# Fitting a minibinder to a response regulator domain

How can a small protein cover a greasy patch without stranding the charges around it? The target, a response regulatory domain-containing protein from Verrucomicrobiota, presents Pro96, Met99, Leu100 and Val103 on a helix, among polar Glu97, Arg101, Asn104 and Glu105, with a strand and loops alongside. All structures and binding outcomes here come from computation, not experiment.

Target: MIQGNPTVSAPVKDAILLVDDEVPILEMYRSALSPHFEVSTASSVKDAQALLHTRSYKVVVADHMMPGGNGLSFLVRAREEYPGMARLLLTGYMKPEMMLRAVNEAAVFRYLLKPVPLADFIGAVKEAAKSVAN

Starting binder: MSEEEKRRKVENLIYVIYRMGGFDRKRADELLKKGKYAELLREALELVKGFSDEEKKILLKVADAVERGEFNFIKVYRRAKQ

Each step modifies the template, the best design so far. The binder has 82 residues, so higher numbers always belong to the target.

## Step 1

Problem: Indicate whether p.Lys33Glu/p.Ile74Glu raises, lowers, or preserves predicted binding.

Solution: Roughly preserves it, and the template stays. Binder position 33 makes no steady contact either way. In helix 5, Ile74 touches target Glu97 and Arg101; Glu74 forms a salt bridge with Arg101 but approaches Glu105, so attraction and repulsion may cancel.

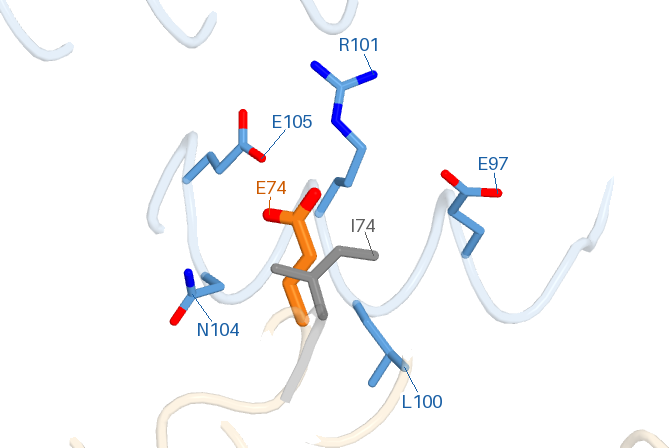
The p.Ile74Glu swap near Arg101 and Glu105, with the old side chain gray, the new one orange and target residues blue. Dashes in these pictures mark polar contacts in a single prediction; the discussion ignores those that don't recur across predictions.

## Step 2

Problem: Does p.Lys9Val/p.Arg19Tyr strengthen or weaken the modelled complex?

Solution: Strengthens it, and both swaps enter the template. In helix 1, Val9 gives up lysine's hydrogen bond to target Asn104, which now bonds to the backbone of binder Phe71 and Ile74. Tyr19 rests against target Arg110 as arginine did, but without a like charge. Either change could help.

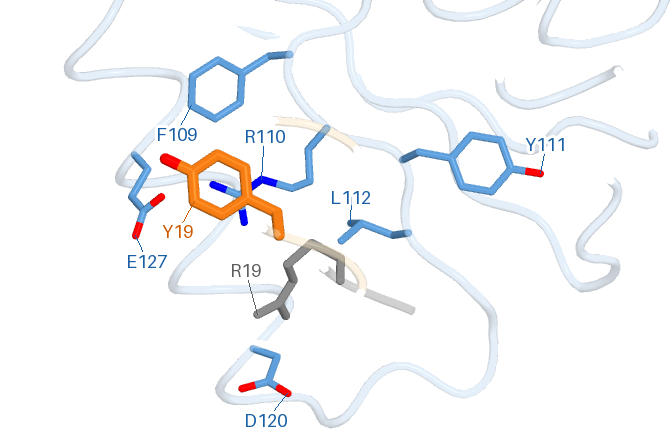
The p.Arg19Tyr swap beside target Arg110 and Tyr111.

## Step 3

Problem: Classify predicted binding after p.Asn12Trp/p.Phe73Val as increased, decreased, or unchanged.

Solution: Greatly decreased, with no reliable placement of the binder. In the template, Asn12 hydrogen-bonds to the backbone of target Val108, and Phe73 covers Leu100 and Asn104. Tryptophan may be too bulky, or valine too short.

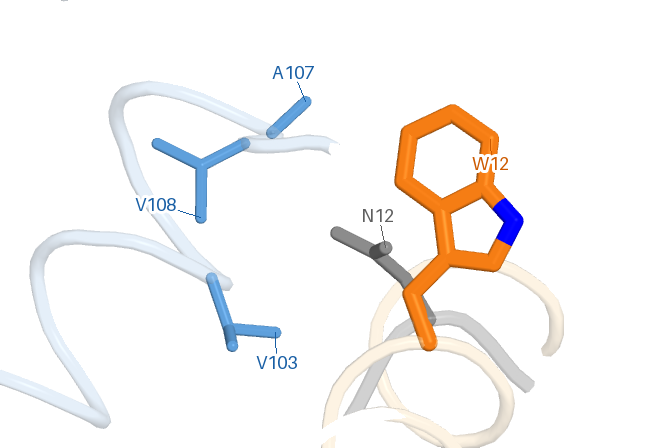
The p.Asn12Trp variant laid onto the earlier pose, near target Val103 and Val108.

## Step 4

Problem: If p.Gly50Ile/p.Leu59Glu were made, would predicted binding suffer?

Solution: Yes, severely, and the binding geometry becomes uncertain. Loop residue Gly50 only grazes target Met94, while Leu59 in helix 4 meets Pro96, Met99 and Leu100. Burying a charge there is probably costly, though isoleucine could also strain the loop.

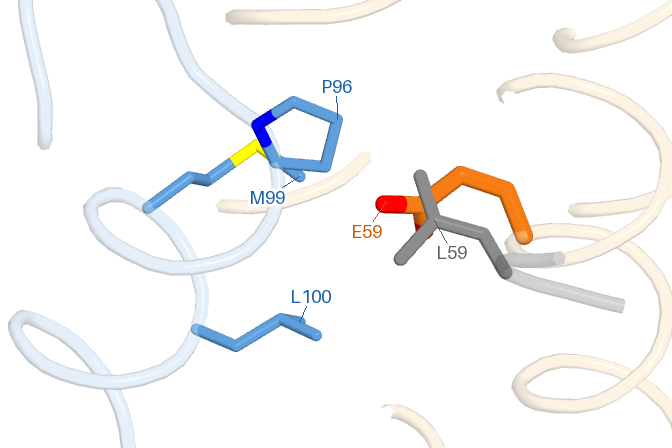
The p.Leu59Glu swap facing target Pro96, Met99 and Leu100.

## Step 5

Problem: Indicate whether p.Leu13Gly/p.Arg78His raises, lowers, or preserves predicted binding.

Solution: Lowers it sharply, leaving no trustworthy pose. Glycine removes the side chain that touches target Val103 and may loosen helix 1. Histidine, shorter and mostly neutral, is unlikely to keep Arg78's salt bridge with target Glu97.

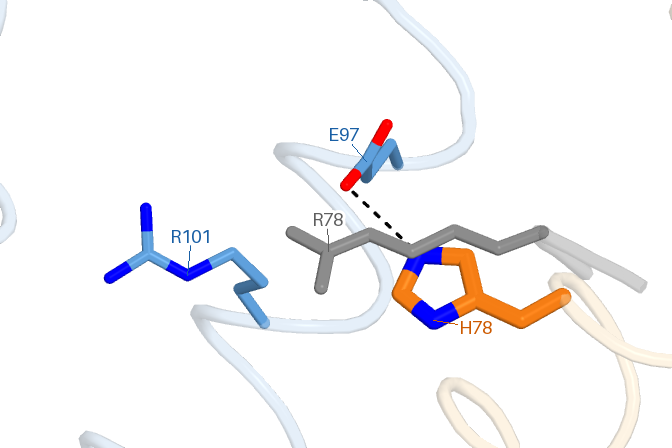
The p.Arg78His swap near target Glu97 and Arg101.

## Step 6

Problem: Does p.Val16Tyr/p.Ala28Val strengthen or weaken the modelled complex?

Solution: Strengthens it, and both swaps are carried forward. Val16 touches target Met99 and Val103; Tyr16 spans Pro96, Met99 and Tyr111 and hydrogen-bonds to the Met94 backbone. A ring with a polar tip plausibly suits this spot. Binder position 28 makes no steady contact, although an indirect contribution remains possible.

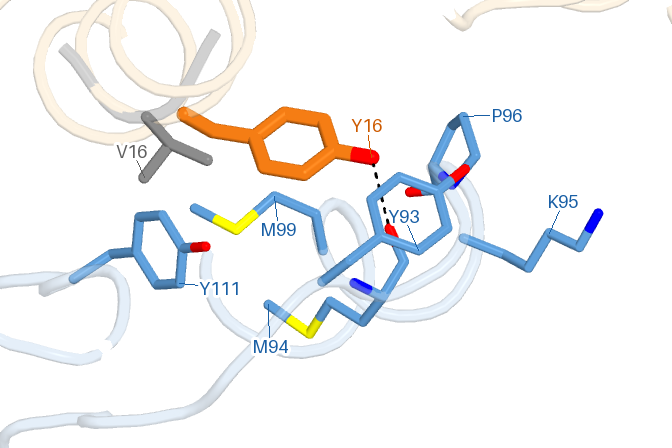
The p.Val16Tyr swap among target Met94, Pro96, Met99 and Tyr111, with the old binder laid onto the new pose.

## Step 7

Problem: Classify predicted binding after p.Phe73Tyr as increased, decreased, or unchanged.

Solution: Greatly decreased. Binder Tyr73 keeps the backbone hydrogen bond to target Asn104 and leans against that residue, but loses phenylalanine's contact with Leu100. The added hydroxyl seems to displace the ring from its nonpolar partner.

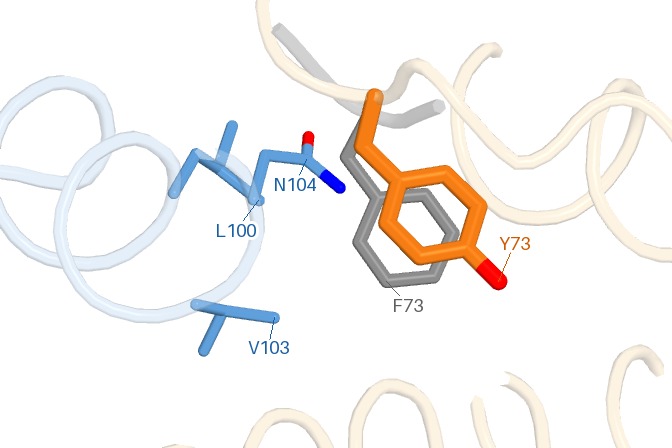
The p.Phe73Tyr swap beside target Leu100, Val103 and Asn104.

## Step 8

Problem: If p.Tyr16Gly/p.Tyr19Lys were made, would predicted binding suffer?

Solution: Yes, it would. Binder Gly16 makes a backbone hydrogen bond to target Tyr111 but gives up all the ring's contacts. Tyr19 by now touches Tyr111 and Leu113, whereas Lys19 keeps only Leu113. Lost aromatic surface is the likely cause.

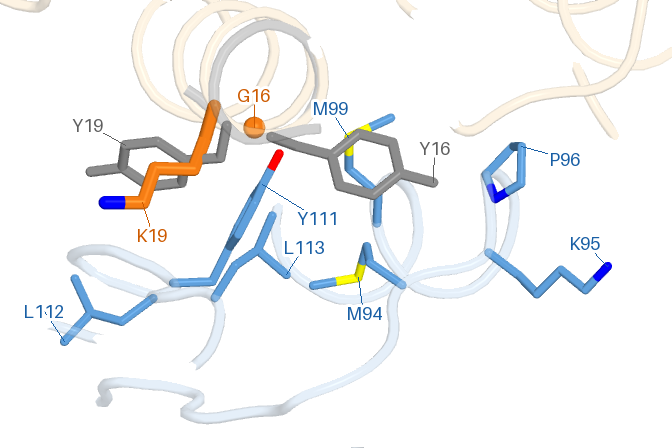
The p.Tyr16Gly/p.Tyr19Lys swaps near target Met94, Met99, Tyr111 and Leu113.

## Step 9

Problem: Indicate whether p.Arg8Trp raises, lowers, or preserves predicted binding.

Solution: Lowers it drastically, and the binder finds no convincing position. Arg8 in helix 1 lies against target Phe109. A rigid indole may not fit where flexible arginine does, but that one contact hardly explains so large a loss.

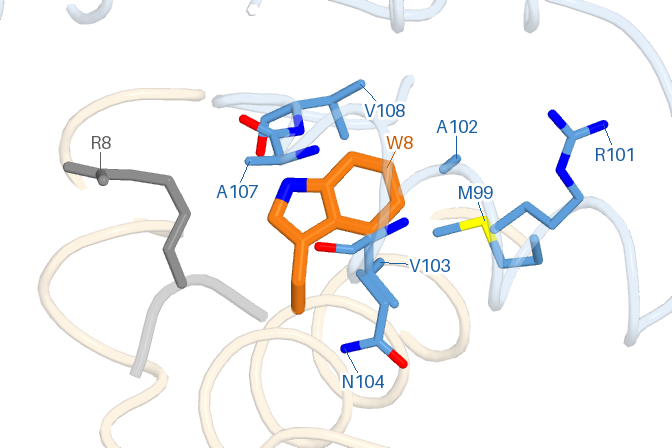
The p.Arg8Trp variant laid onto the earlier pose, near target Val103, Ala107 and Val108.

## Step 10

Problem: Does p.Ile74Glu strengthen or weaken the modelled complex?

Solution: Weakens it greatly, leaving the pose in doubt. This swap is tolerated alongside p.Lys33Glu in step 1, but the template has changed. Binder Ile74 now also touches target Leu100 and Asn104, and this snugger setting may leave a carboxylate too little water.

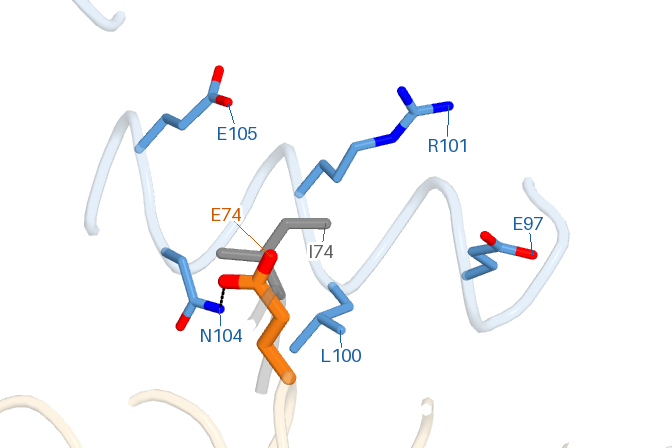
The p.Ile74Glu swap among target Glu97, Leu100, Arg101 and Glu105.

## Step 11

Problem: Classify predicted binding after p.Arg8Val/p.Phe51Ile as increased, decreased, or unchanged.

Solution: Greatly decreased. Binder Val8 still reaches target Phe109, but Ile51 only brushes Pro96, against which Phe51 rests. Rings often stack well on proline, so that loss may matter, though the contacts explain the drop only partly.

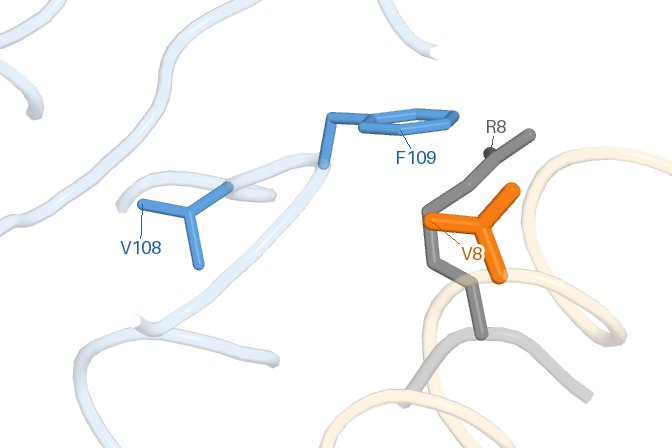
The p.Arg8Val swap beside target Val108 and Phe109.

## Step 12

Problem: If p.Leu59Ile/p.Arg78His were made, would predicted binding suffer?

Solution: Yes, heavily, and no dependable complex emerges. Binder Leu59 touches target Pro96, and isoleucine's earlier branching may spoil that fit. Histidine again endangers the Glu97 salt bridge, but neither swap is tested alone.

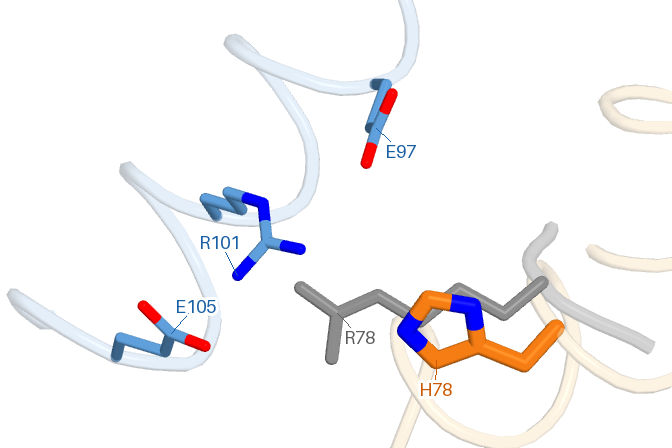
The p.Arg78His swap near target Glu97, Arg101 and Glu105.

## Step 13

Problem: Indicate whether p.Ile74Leu raises, lowers, or preserves predicted binding.

Solution: Raises it, and the swap joins the template. Binder Leu74 keeps target Leu100, Arg101 and the backbone bond to Asn104, while trading Glu97 for Glu105. Leucine's shape may fit these side chains better, and it generally favors a helix more than isoleucine does.

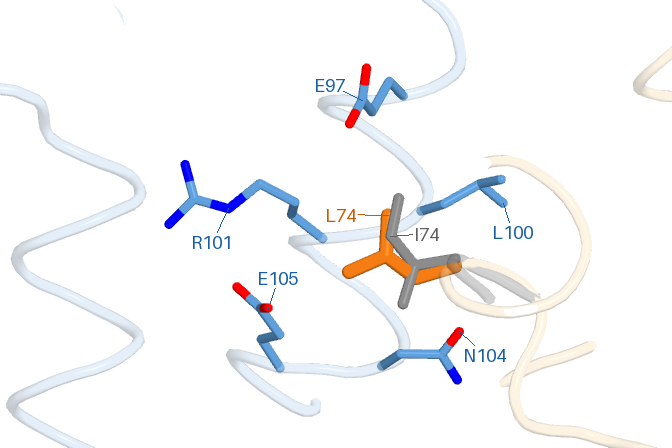
The p.Ile74Leu swap among target Leu100, Arg101, Asn104 and Glu105.

## Step 14

Problem: Does p.Phe51Leu/p.Tyr77Phe strengthen or weaken the modelled complex?

Solution: Weakens it greatly, and the binder's placement is unresolved. Phe51 and helix 5 residue Tyr77 both meet target Pro96, with Tyr77 also touching Glu97 and Leu100. One swap removes a ring and the other a hydroxyl; either could be responsible.

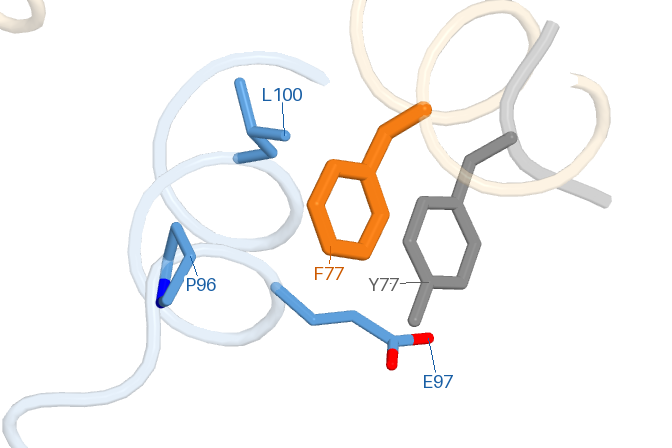
The p.Tyr77Phe swap facing target Pro96, Glu97 and Leu100.

## Step 15

Problem: Classify predicted binding after p.Phe71Pro/p.Tyr77Phe as increased, decreased, or unchanged.

Solution: Greatly decreased, again without a credible pose. Proline may distort the loop where binder Phe71's backbone bonds to target Asn104. The shared p.Tyr77Phe swap is also suspect, though no hydrogen bond to the target accounts for a need for its hydroxyl.

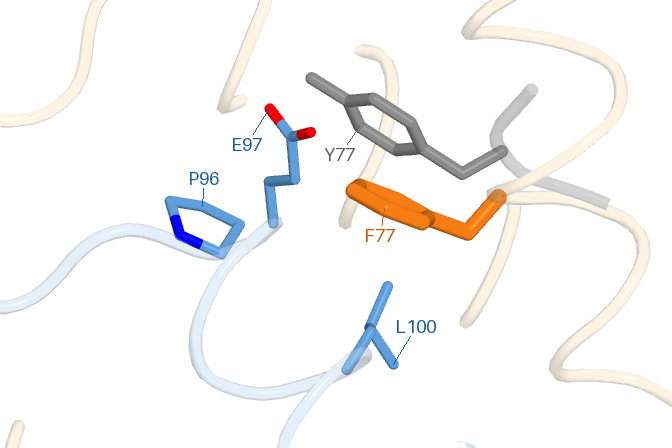
The p.Tyr77Phe swap beside target Pro96, Glu97 and Leu100.

## Step 16

Problem: If p.Phe51Tyr/p.Phe71Leu were made, would predicted binding suffer?

Solution: No, it would hold about steady, and the template stays. Binder Tyr51 keeps target Pro96, adds Tyr93 and Lys95, and hydrogen-bonds to the Met94 backbone. Leu71 retains the backbone bond to Asn104. Losses elsewhere, including Tyr16's contact with Pro96, may offset the gains.

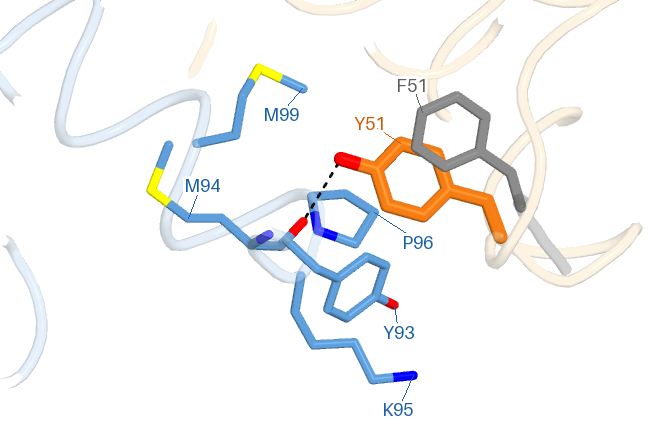
The p.Phe51Tyr swap near target Tyr93, Met94, Lys95 and Pro96.

## What this target asks of a binder

The best design comes from step 13 and carries p.Lys9Val/p.Val16Tyr/p.Arg19Tyr/p.Ala28Val/p.Ile74Leu. It is predicted to bind far better than the start, with a confidently modelled interface.

Final binder: MSEEEKRRVVENLIYYIYYMGGFDRKRVDELLKKGKYAELLREALELVKGFSDEEKKILLKVADAVERGEFNFLKVYRRAKQ

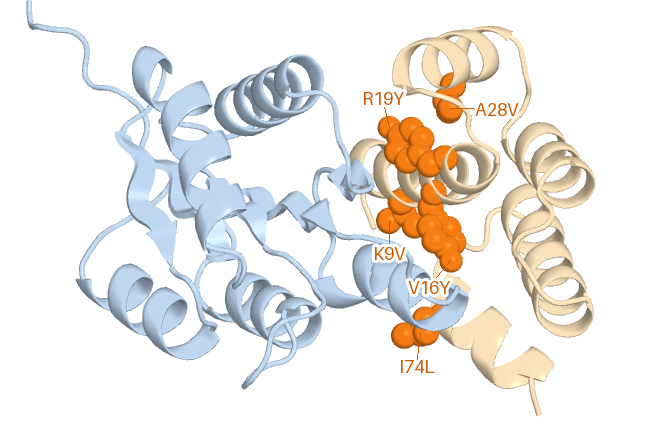
The final complex, with the target pale blue, the binder pale orange and side chains differing from the start as orange spheres.

The predictions favor nonpolar cover for the target's helix: Phe73 and Leu74 against Leu100, and an aromatic residue at binder position 51 beside Pro96. They favor tyrosines at binder positions 16 and 19, reaching target Met94, Met99, Tyr111 and Leu113. Polar anchors complete the modelled interface, with Asn12 bonding to the target's backbone, Arg78 and Lys81 pairing with Glu97, and the backbone at binder positions 71, 73 and 74 holding Asn104.

On this template, the predictions argue against tryptophan at position 8, tyrosine at 73 and glutamate at 74. Binder Asn12, Leu13, Leu59, Tyr77 and Arg78 also seem worth keeping, although that evidence comes only from paired swaps.